# Nanobody interface with a bacterial type II toxin-antitoxin system RelE/ParE family toxin

Target sequence: MVGPGYEVEFRPEAQRDLAAQDKRVAQLVIDRIRWLAEHFDEIRPEPLRGRAWRGVFKLRAGAYRVLYTVSRERRIVSVHRVGHRKDIYRAG

Starting nanobody, numbered sequentially along the chain: QVQLVESGGGLVRPGGSLRLSCAASGSSFLVYTMGWYRQAPGKQRELVARISVLGSTKYADSVKGRFTISRDNAKNAVYLQMNSLKPEDTAVYYCNARFFSSPDTDYWGQGTQVTVSS

Modelled complex:
Amino acid sequence: MVGPGYEVEFRPEAQRDLAAQDKRVAQLVIDRIRWLAEHFDEIRPEPLRGRAWRGVFKLRAGAYRVLYTVSRERRIVSVHRVGHRKDIYRAG
Amino acid sequence: QVQLVESGGGLVRPGGSLRLSCAASGSSFLVYTMGWYRQAPGKQRELVARISVLGSTKYADSVKGRFTISRDNAKNAVYLQMNSLKPEDTAVYYCNARFFSSPDTDYWGQGTQVTVSS
């Protein structure tokens, strides 16, 4: 670990995604995002495949996925979407 | 919609302690940044402490080291532990909920009076 953990910002779509989840799912996802931000320097981000997803990574939270980008320079994780693995990749 | 009810205010001597509680009801508590603000007579309402959706905290310089904000997501509650109270801490204390960081989404409680006096 080189310094403090990453800051997290939630884009409007992710805010709505999280607000739509029941309490159990929202808590699970929030806990995983917190873990990601605290340990980002120690993990290998899992990139999505495809030109449309360039620069986007996924975080697994049970059956749910968090799609995010990262600025290592600013030390910010930007959360774009939250959703069930079966649905989250359909957004165009 | 979010409804907020503060409790725990009262009269206390300088150097004493109080614990404020804020019970939230309505929409999901988990997705709100929670905070405590205060307003003394004739002054503007000022931030005392804030705790984010992820648990990050921020404090006014005047209360750092003396006040601690915490949240209990299971109970839909936020707390302000106030130690080493001073007369200048006298104010009405308000609980605030803000949807993530969106400034246009503030919800406020009715306030609870804290008085620090001999």

All structures and binding changes described here were computed, and none was observed experimentally.

## The nonpolar contacts of the three CDRs

The first design examined F100W in the nanobody's CDR3, where phenylalanine rested against target F10, Q15 and L18. Predicted binding was greatly diminished relative to the starting sequence, which served as the initial reference. The variant had no reliable bound pose, possibly because the larger indole fitted this patch poorly.

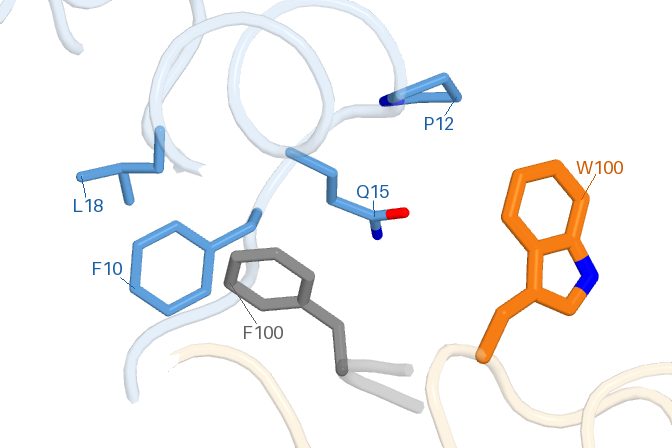
F100W overlaid on the reference pose near target F10, Q15 and L18, with the old side chain gray, the new one orange and target residues blue. Each close-up shows one of several predicted models, with close polar atoms joined by dashes; the text counts only contacts that most of the models share.

L30D/V53M/F100Q changed all three loops. Binder L30 had touched target K23, A26 and Q27, V53 had touched target I30, and F100 had covered the patch around target F10. In silico, affinity declined steeply, and no dependable pose emerged. Making two hydrophobic contacts polar was a plausible cause, although the mutations' effects could not be separated.

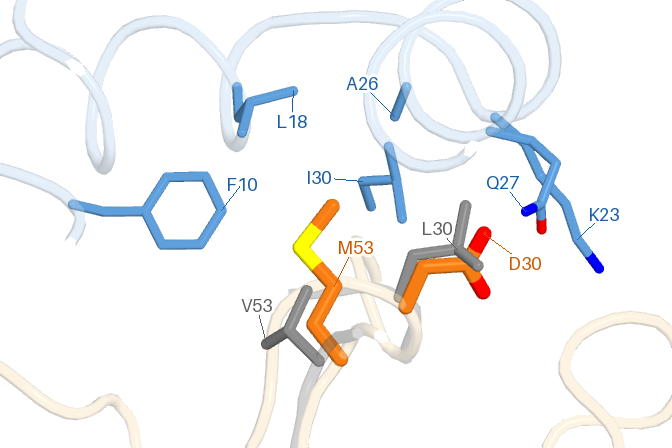
L30D and V53M overlaid on the reference pose, with target K23, A26, Q27 and I30.

F99Y added a hydroxyl to a CDR3 ring that lay against target Q15 and A19. The nanobody was predicted to bind far worse. The hydroxyl may have been costly to bury, but there was no trustworthy pose to support that explanation.

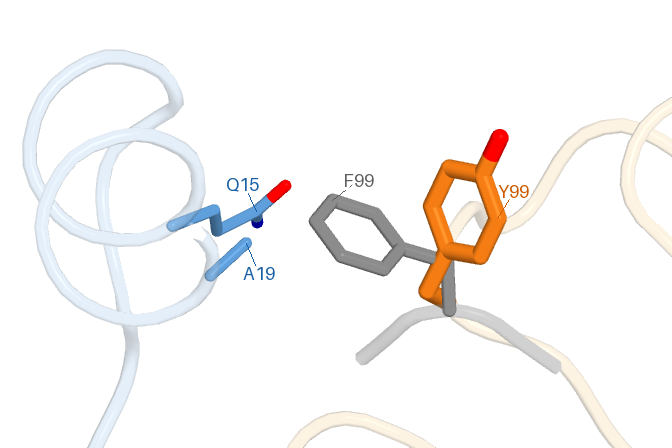
F99Y overlaid on the reference pose beside target Q15 and A19.

L54F replaced a CDR2 leucine that contacted target V8, F10 and I33 and hydrogen-bonded through its backbone to R34. With the reference as the baseline, it sharply lowered predicted affinity. The complex could not be modelled with confidence, perhaps because a rigid phenyl ring could not reproduce leucine's fit.

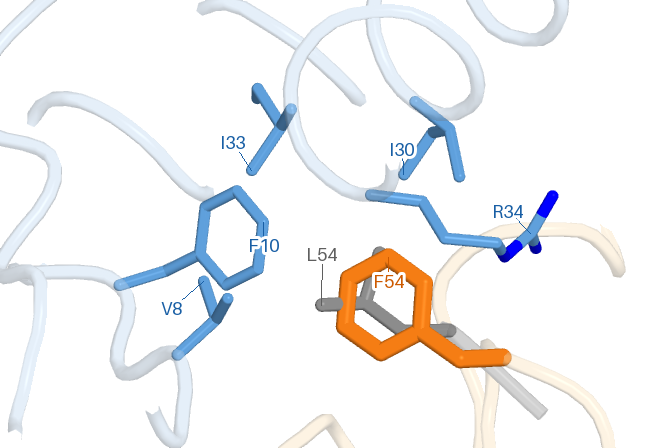
L54F among target V8, F10, I30, I33 and R34.

## CDR1 and CDR3 along the target's helices

The next design examined L30M, at the CDR1 leucine touching target K23, A26 and Q27. Modelled binding was diminished. Methionine kept target K23 and A26 but traded Q27 for I30, suggesting that branched leucine suited this surface better than a longer, more flexible chain.

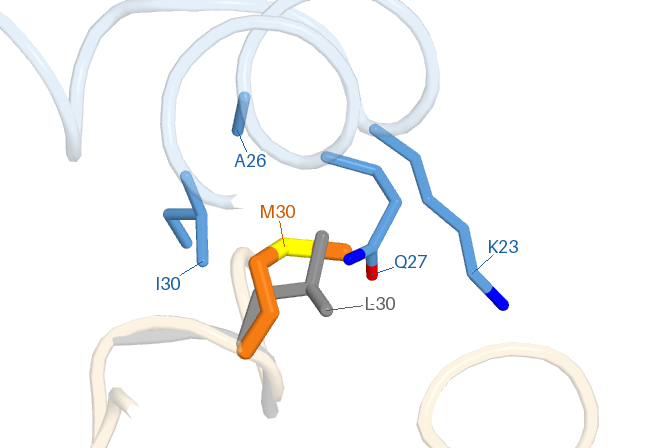
L30M beside target K23, A26, Q27 and I30.

S102N altered a CDR3 serine that only grazed target Q15. In silico, affinity improved, and this design became the reference. Asparagine formed a hydrogen bond with Q15, probably because its amide reached farther than the serine hydroxyl.

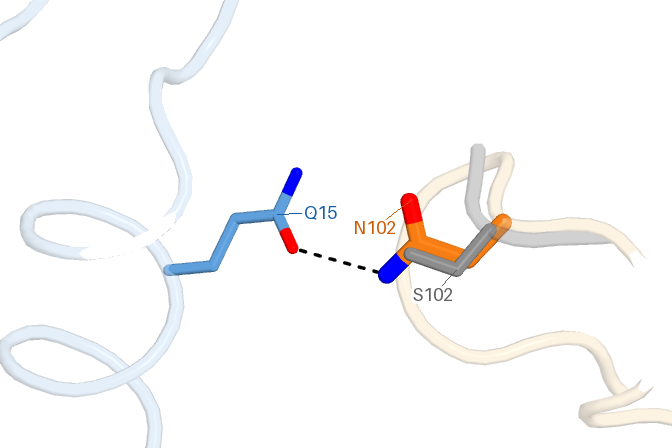
S102N beside target Q15.

V31L, made with N102 in place, lengthened a CDR1 side chain that rested on target L18. The nanobody was predicted to bind better, so V31L/S102N became the reference. Leucine contacted target L18, A19 and I30, and likely filled the nonpolar space between them more fully. The gain came even though binder L30 lost its packing against target K23, and binder F99 its packing against Q15 and A19.

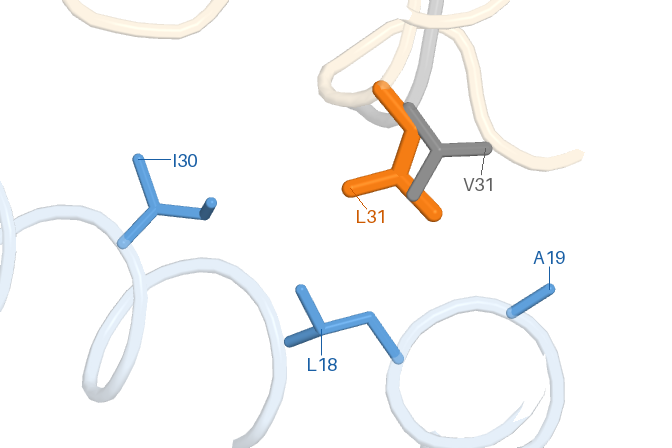
V31L with target L18, A19 and I30.

## The hydrophobic patch and its polar neighbours

L31P/L54V/F100L altered three nonpolar contacts. Binder L31 had met target L18, A19 and I30; L54 had met V8, F10, I30, I33 and R34; and F100 had met F10, Q15 and L18. Against the reference, the combination greatly lowered computed affinity. No reliable pose remained. Smaller side chains may have left gaps, and proline may have distorted CDR1.

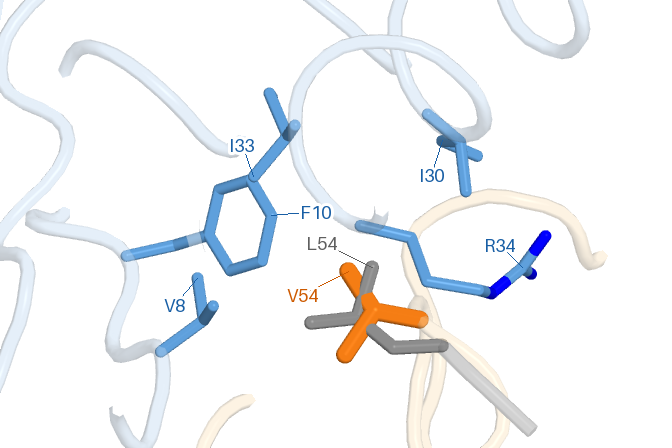
L54V with target V8, F10, I30, I33 and R34.

L30N was examined next, placing an amide where leucine lay against target A26 and Q27. Predicted binding was diminished. Binder N30 hydrogen-bonded to target Q27, and binder N76 gained a hydrogen bond to target K23. These bonds apparently did not repay the lost nonpolar packing, as can happen when water competes for exposed polar groups.

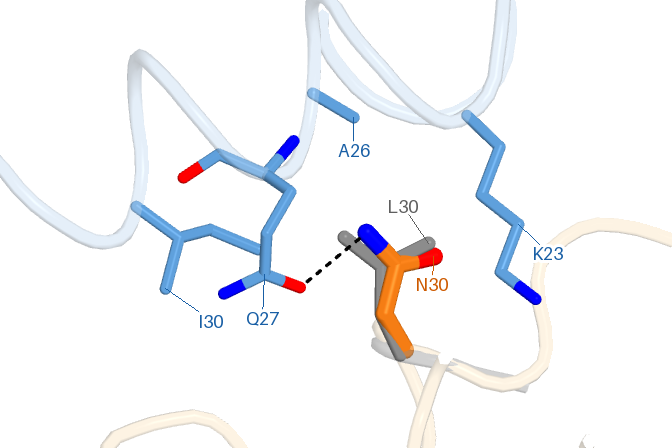
L30N near target K23, A26, Q27 and I30.

N102M removed the binder amide that hydrogen-bonded to target Q15. In silico, affinity fell far below that of the reference. Methionine still lay against Q15 but made no hydrogen bond, suggesting that the polar pairing mattered more than contact alone.

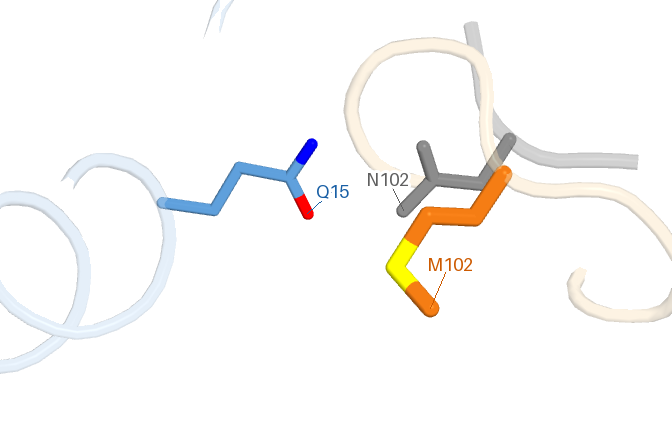
N102M next to target Q15.

L54G deleted the CDR2 side chain that touched target V8, F10, I30, I33 and R34. The mutation was predicted to make binding far worse. No convincing pose was found, consistent with an emptied hydrophobic site and a looser loop.

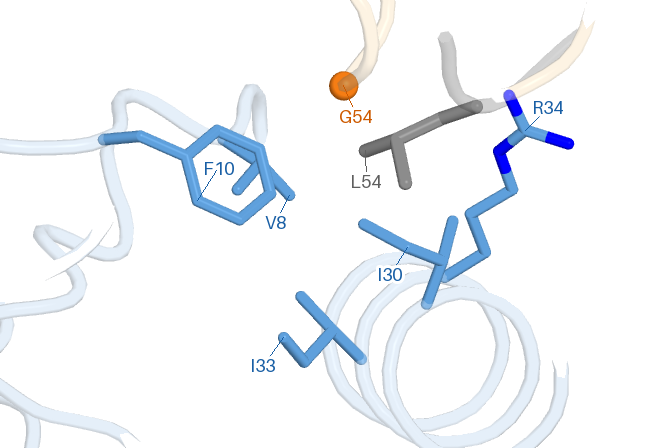
L54G facing target V8, F10, I30, I33 and R34.

L31V/L54D/N102S reverted the binder residues contacting target L18, A19, I30 and Q15, and put aspartate in leucine's site by target V8, F10 and I33. With the reference as the baseline, it sharply lowered predicted affinity. The binding pose was uncertain. A charge in a nonpolar site probably compounded the loss of both earlier gains, though its share was not isolated.

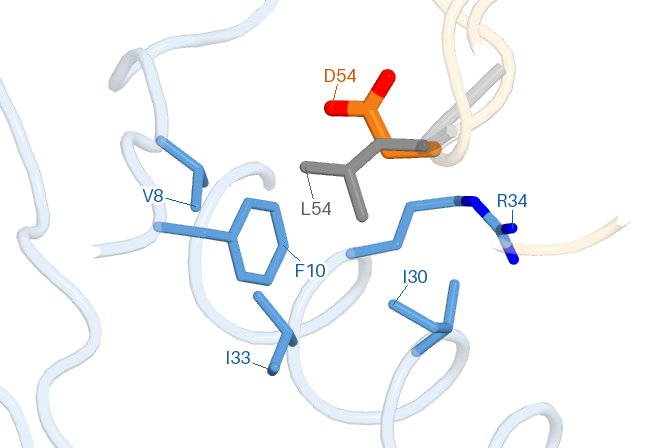
L54D overlaid on the reference pose among target V8, F10, I30, I33 and R34.

## The surface around target Q15, L18 and A19

Another design examined L31I/F99L/N102D. Binder L31 had contacted target L18, A19 and I30, F99 now only brushed Q15 and A19, and N102 had hydrogen-bonded to Q15. Computed binding was greatly diminished, with no reliable pose to inspect. Altered branching, removal of a ring or loss of the amide's hydrogen-bond donor could each have contributed.

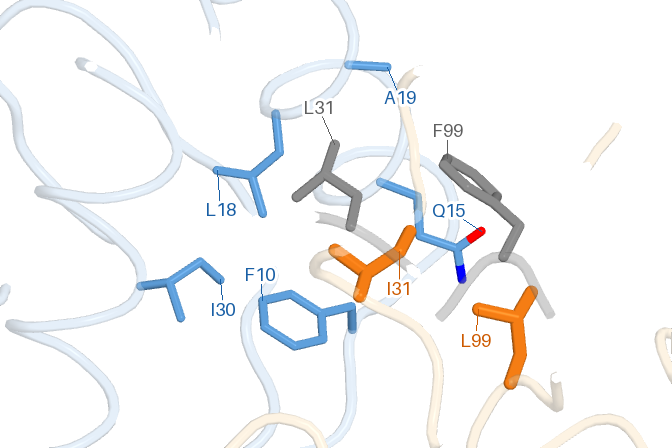
L31I and F99L with target F10, Q15, L18, A19 and I30.

F100W was then made on the V31L/S102N reference, where phenylalanine still touched target F10, Q15 and L18. In silico, affinity declined steeply. Tryptophan kept those partners, but binder L31 lost target I30 and binder N102 lost its hydrogen bond to Q15. The extra bulk seemed to be accommodated at the expense of neighbouring contacts.

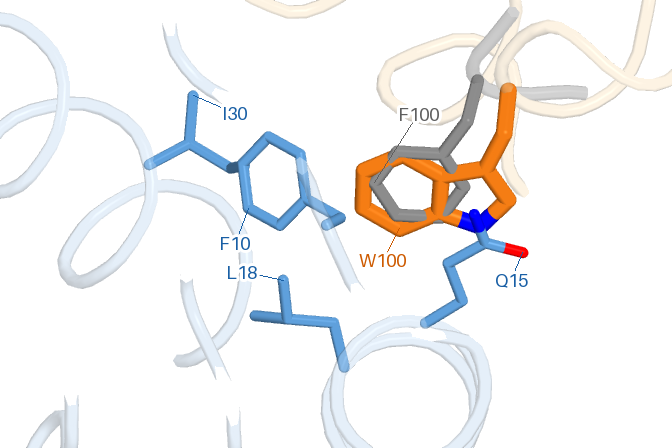
F100W with target F10, Q15, L18 and I30.

S28M extended a CDR1 serine that made only glancing contact with target A19. The nanobody was predicted to bind about as well as before, and the mutation was not kept. Methionine skimmed target L18, A19, Q21, D22, K23 and A26 without settling against any, so it probably buried little additional surface.

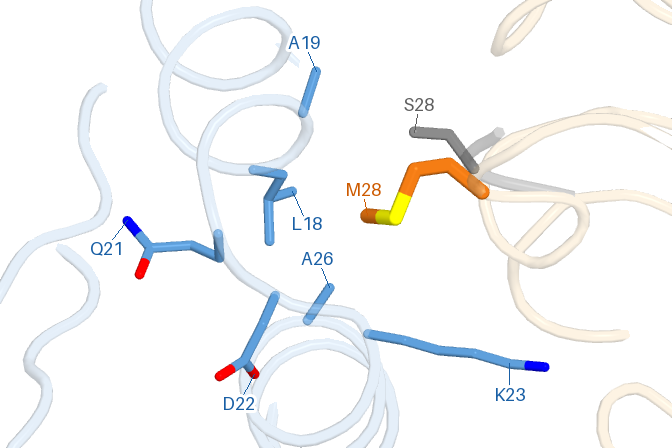
S28M near target L18, A19, Q21, D22, K23 and A26.

F100L put a smaller, aliphatic side chain in place of the ring against target F10, Q15 and L18. Relative to the reference, it greatly lowered predicted affinity. Leucine retained those partners, but other binder contacts shifted: L30 traded target Q27 for K23, L31 traded A19 for A26, and V53 traded I30 for F10. Taken with the tryptophan designs, this suggested that phenylalanine's size and shape helped seat the other loops.

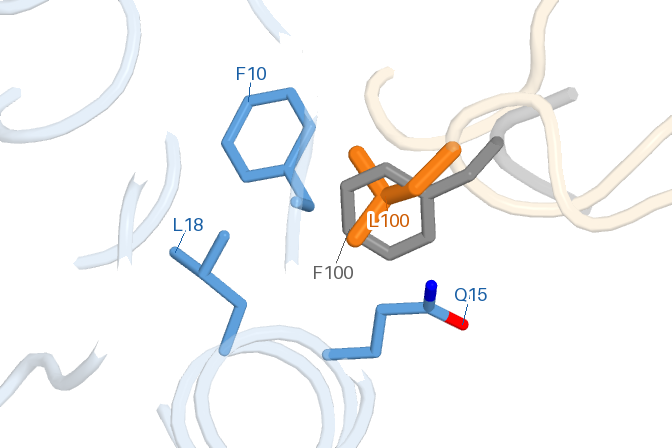
F100L against target F10, Q15 and L18.

## CDR2 at the target's strand and R34

L54Y/G55E/S56R was examined in CDR2. Binder L54 had contacted target V8, F10, I30, I33 and R34, with a backbone hydrogen bond to R34, while G55 and S56 had no consistent partners. Predicted binding was enhanced, and all three mutations were carried forward.

Binder Y54 lay against target E7, V8, F10 and R34, and hydrogen-bonded to E7 and the V8 backbone. E55 rested on target R34 and formed a salt bridge with it. R56 did the same with target E7 and hydrogen-bonded to the Y6 backbone. Contact with target I30 passed from binder L31 to L30. Complementary charges and new hydrogen bonds probably drove the gain, but no mutation was tested alone. Tyrosine's hydroxyl, its new neighbours or both could explain the contrast with L54F.

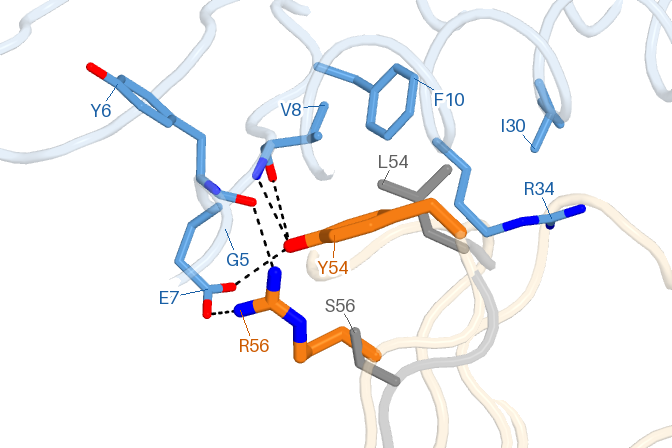
L54Y and S56R with target Y6, E7, V8, F10 and R34.

## The interface as a whole

The best design was V31L/L54Y/G55E/S56R/S102N. It was predicted to bind far better than the starting nanobody, and its interface was modelled with confidence.

Final sequence: QVQLVESGGGLVRPGGSLRLSCAASGSSFLLYTMGWYRQAPGKQRELVARISVYERTKYADSVKGRFTISRDNAKNAVYLQMNSLKPEDTAVYYCNARFFSNPDTDYWGQGTQVTVSS

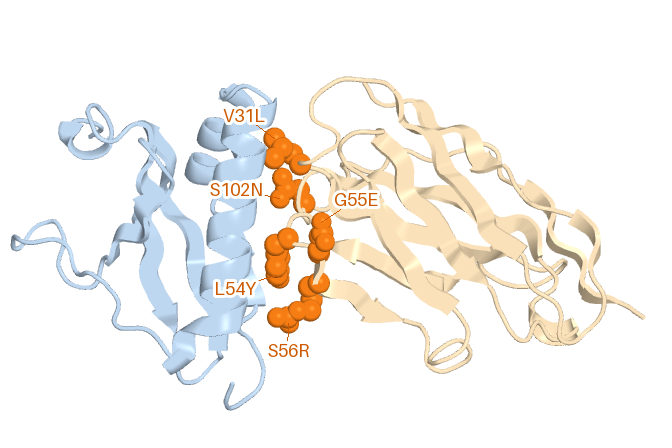
The final complex, with the target pale blue, the nanobody pale orange and the side chains that differ from the start as orange spheres.

The predictions favored a closely fitted nonpolar centre: binder F100 against target F10, Q15 and L18, leucine at 31 against L18 and A19, and leucine at 30 against A26, Q27 and I30. Around it they favored polar groups with specific partners. These were asparagine at binder position 102 for target Q15 and, as a set, Y54, E55 and R56 for the target's Y6–V8 stretch and R34. Framework N73, never varied, also hydrogen-bonded to target K23 and Q27.

They disfavored tryptophan or leucine at binder position 100, methionine or asparagine at 30, methionine at 102, and glycine or phenylalanine as lone mutations at 54. Tyrosine at 99 was costly in the starting design, and extra reach at 28 brought no clear benefit. Overall, the predictions favored preserving the hydrophobic fit while adding hydrogen bonds and matched charges at its edges.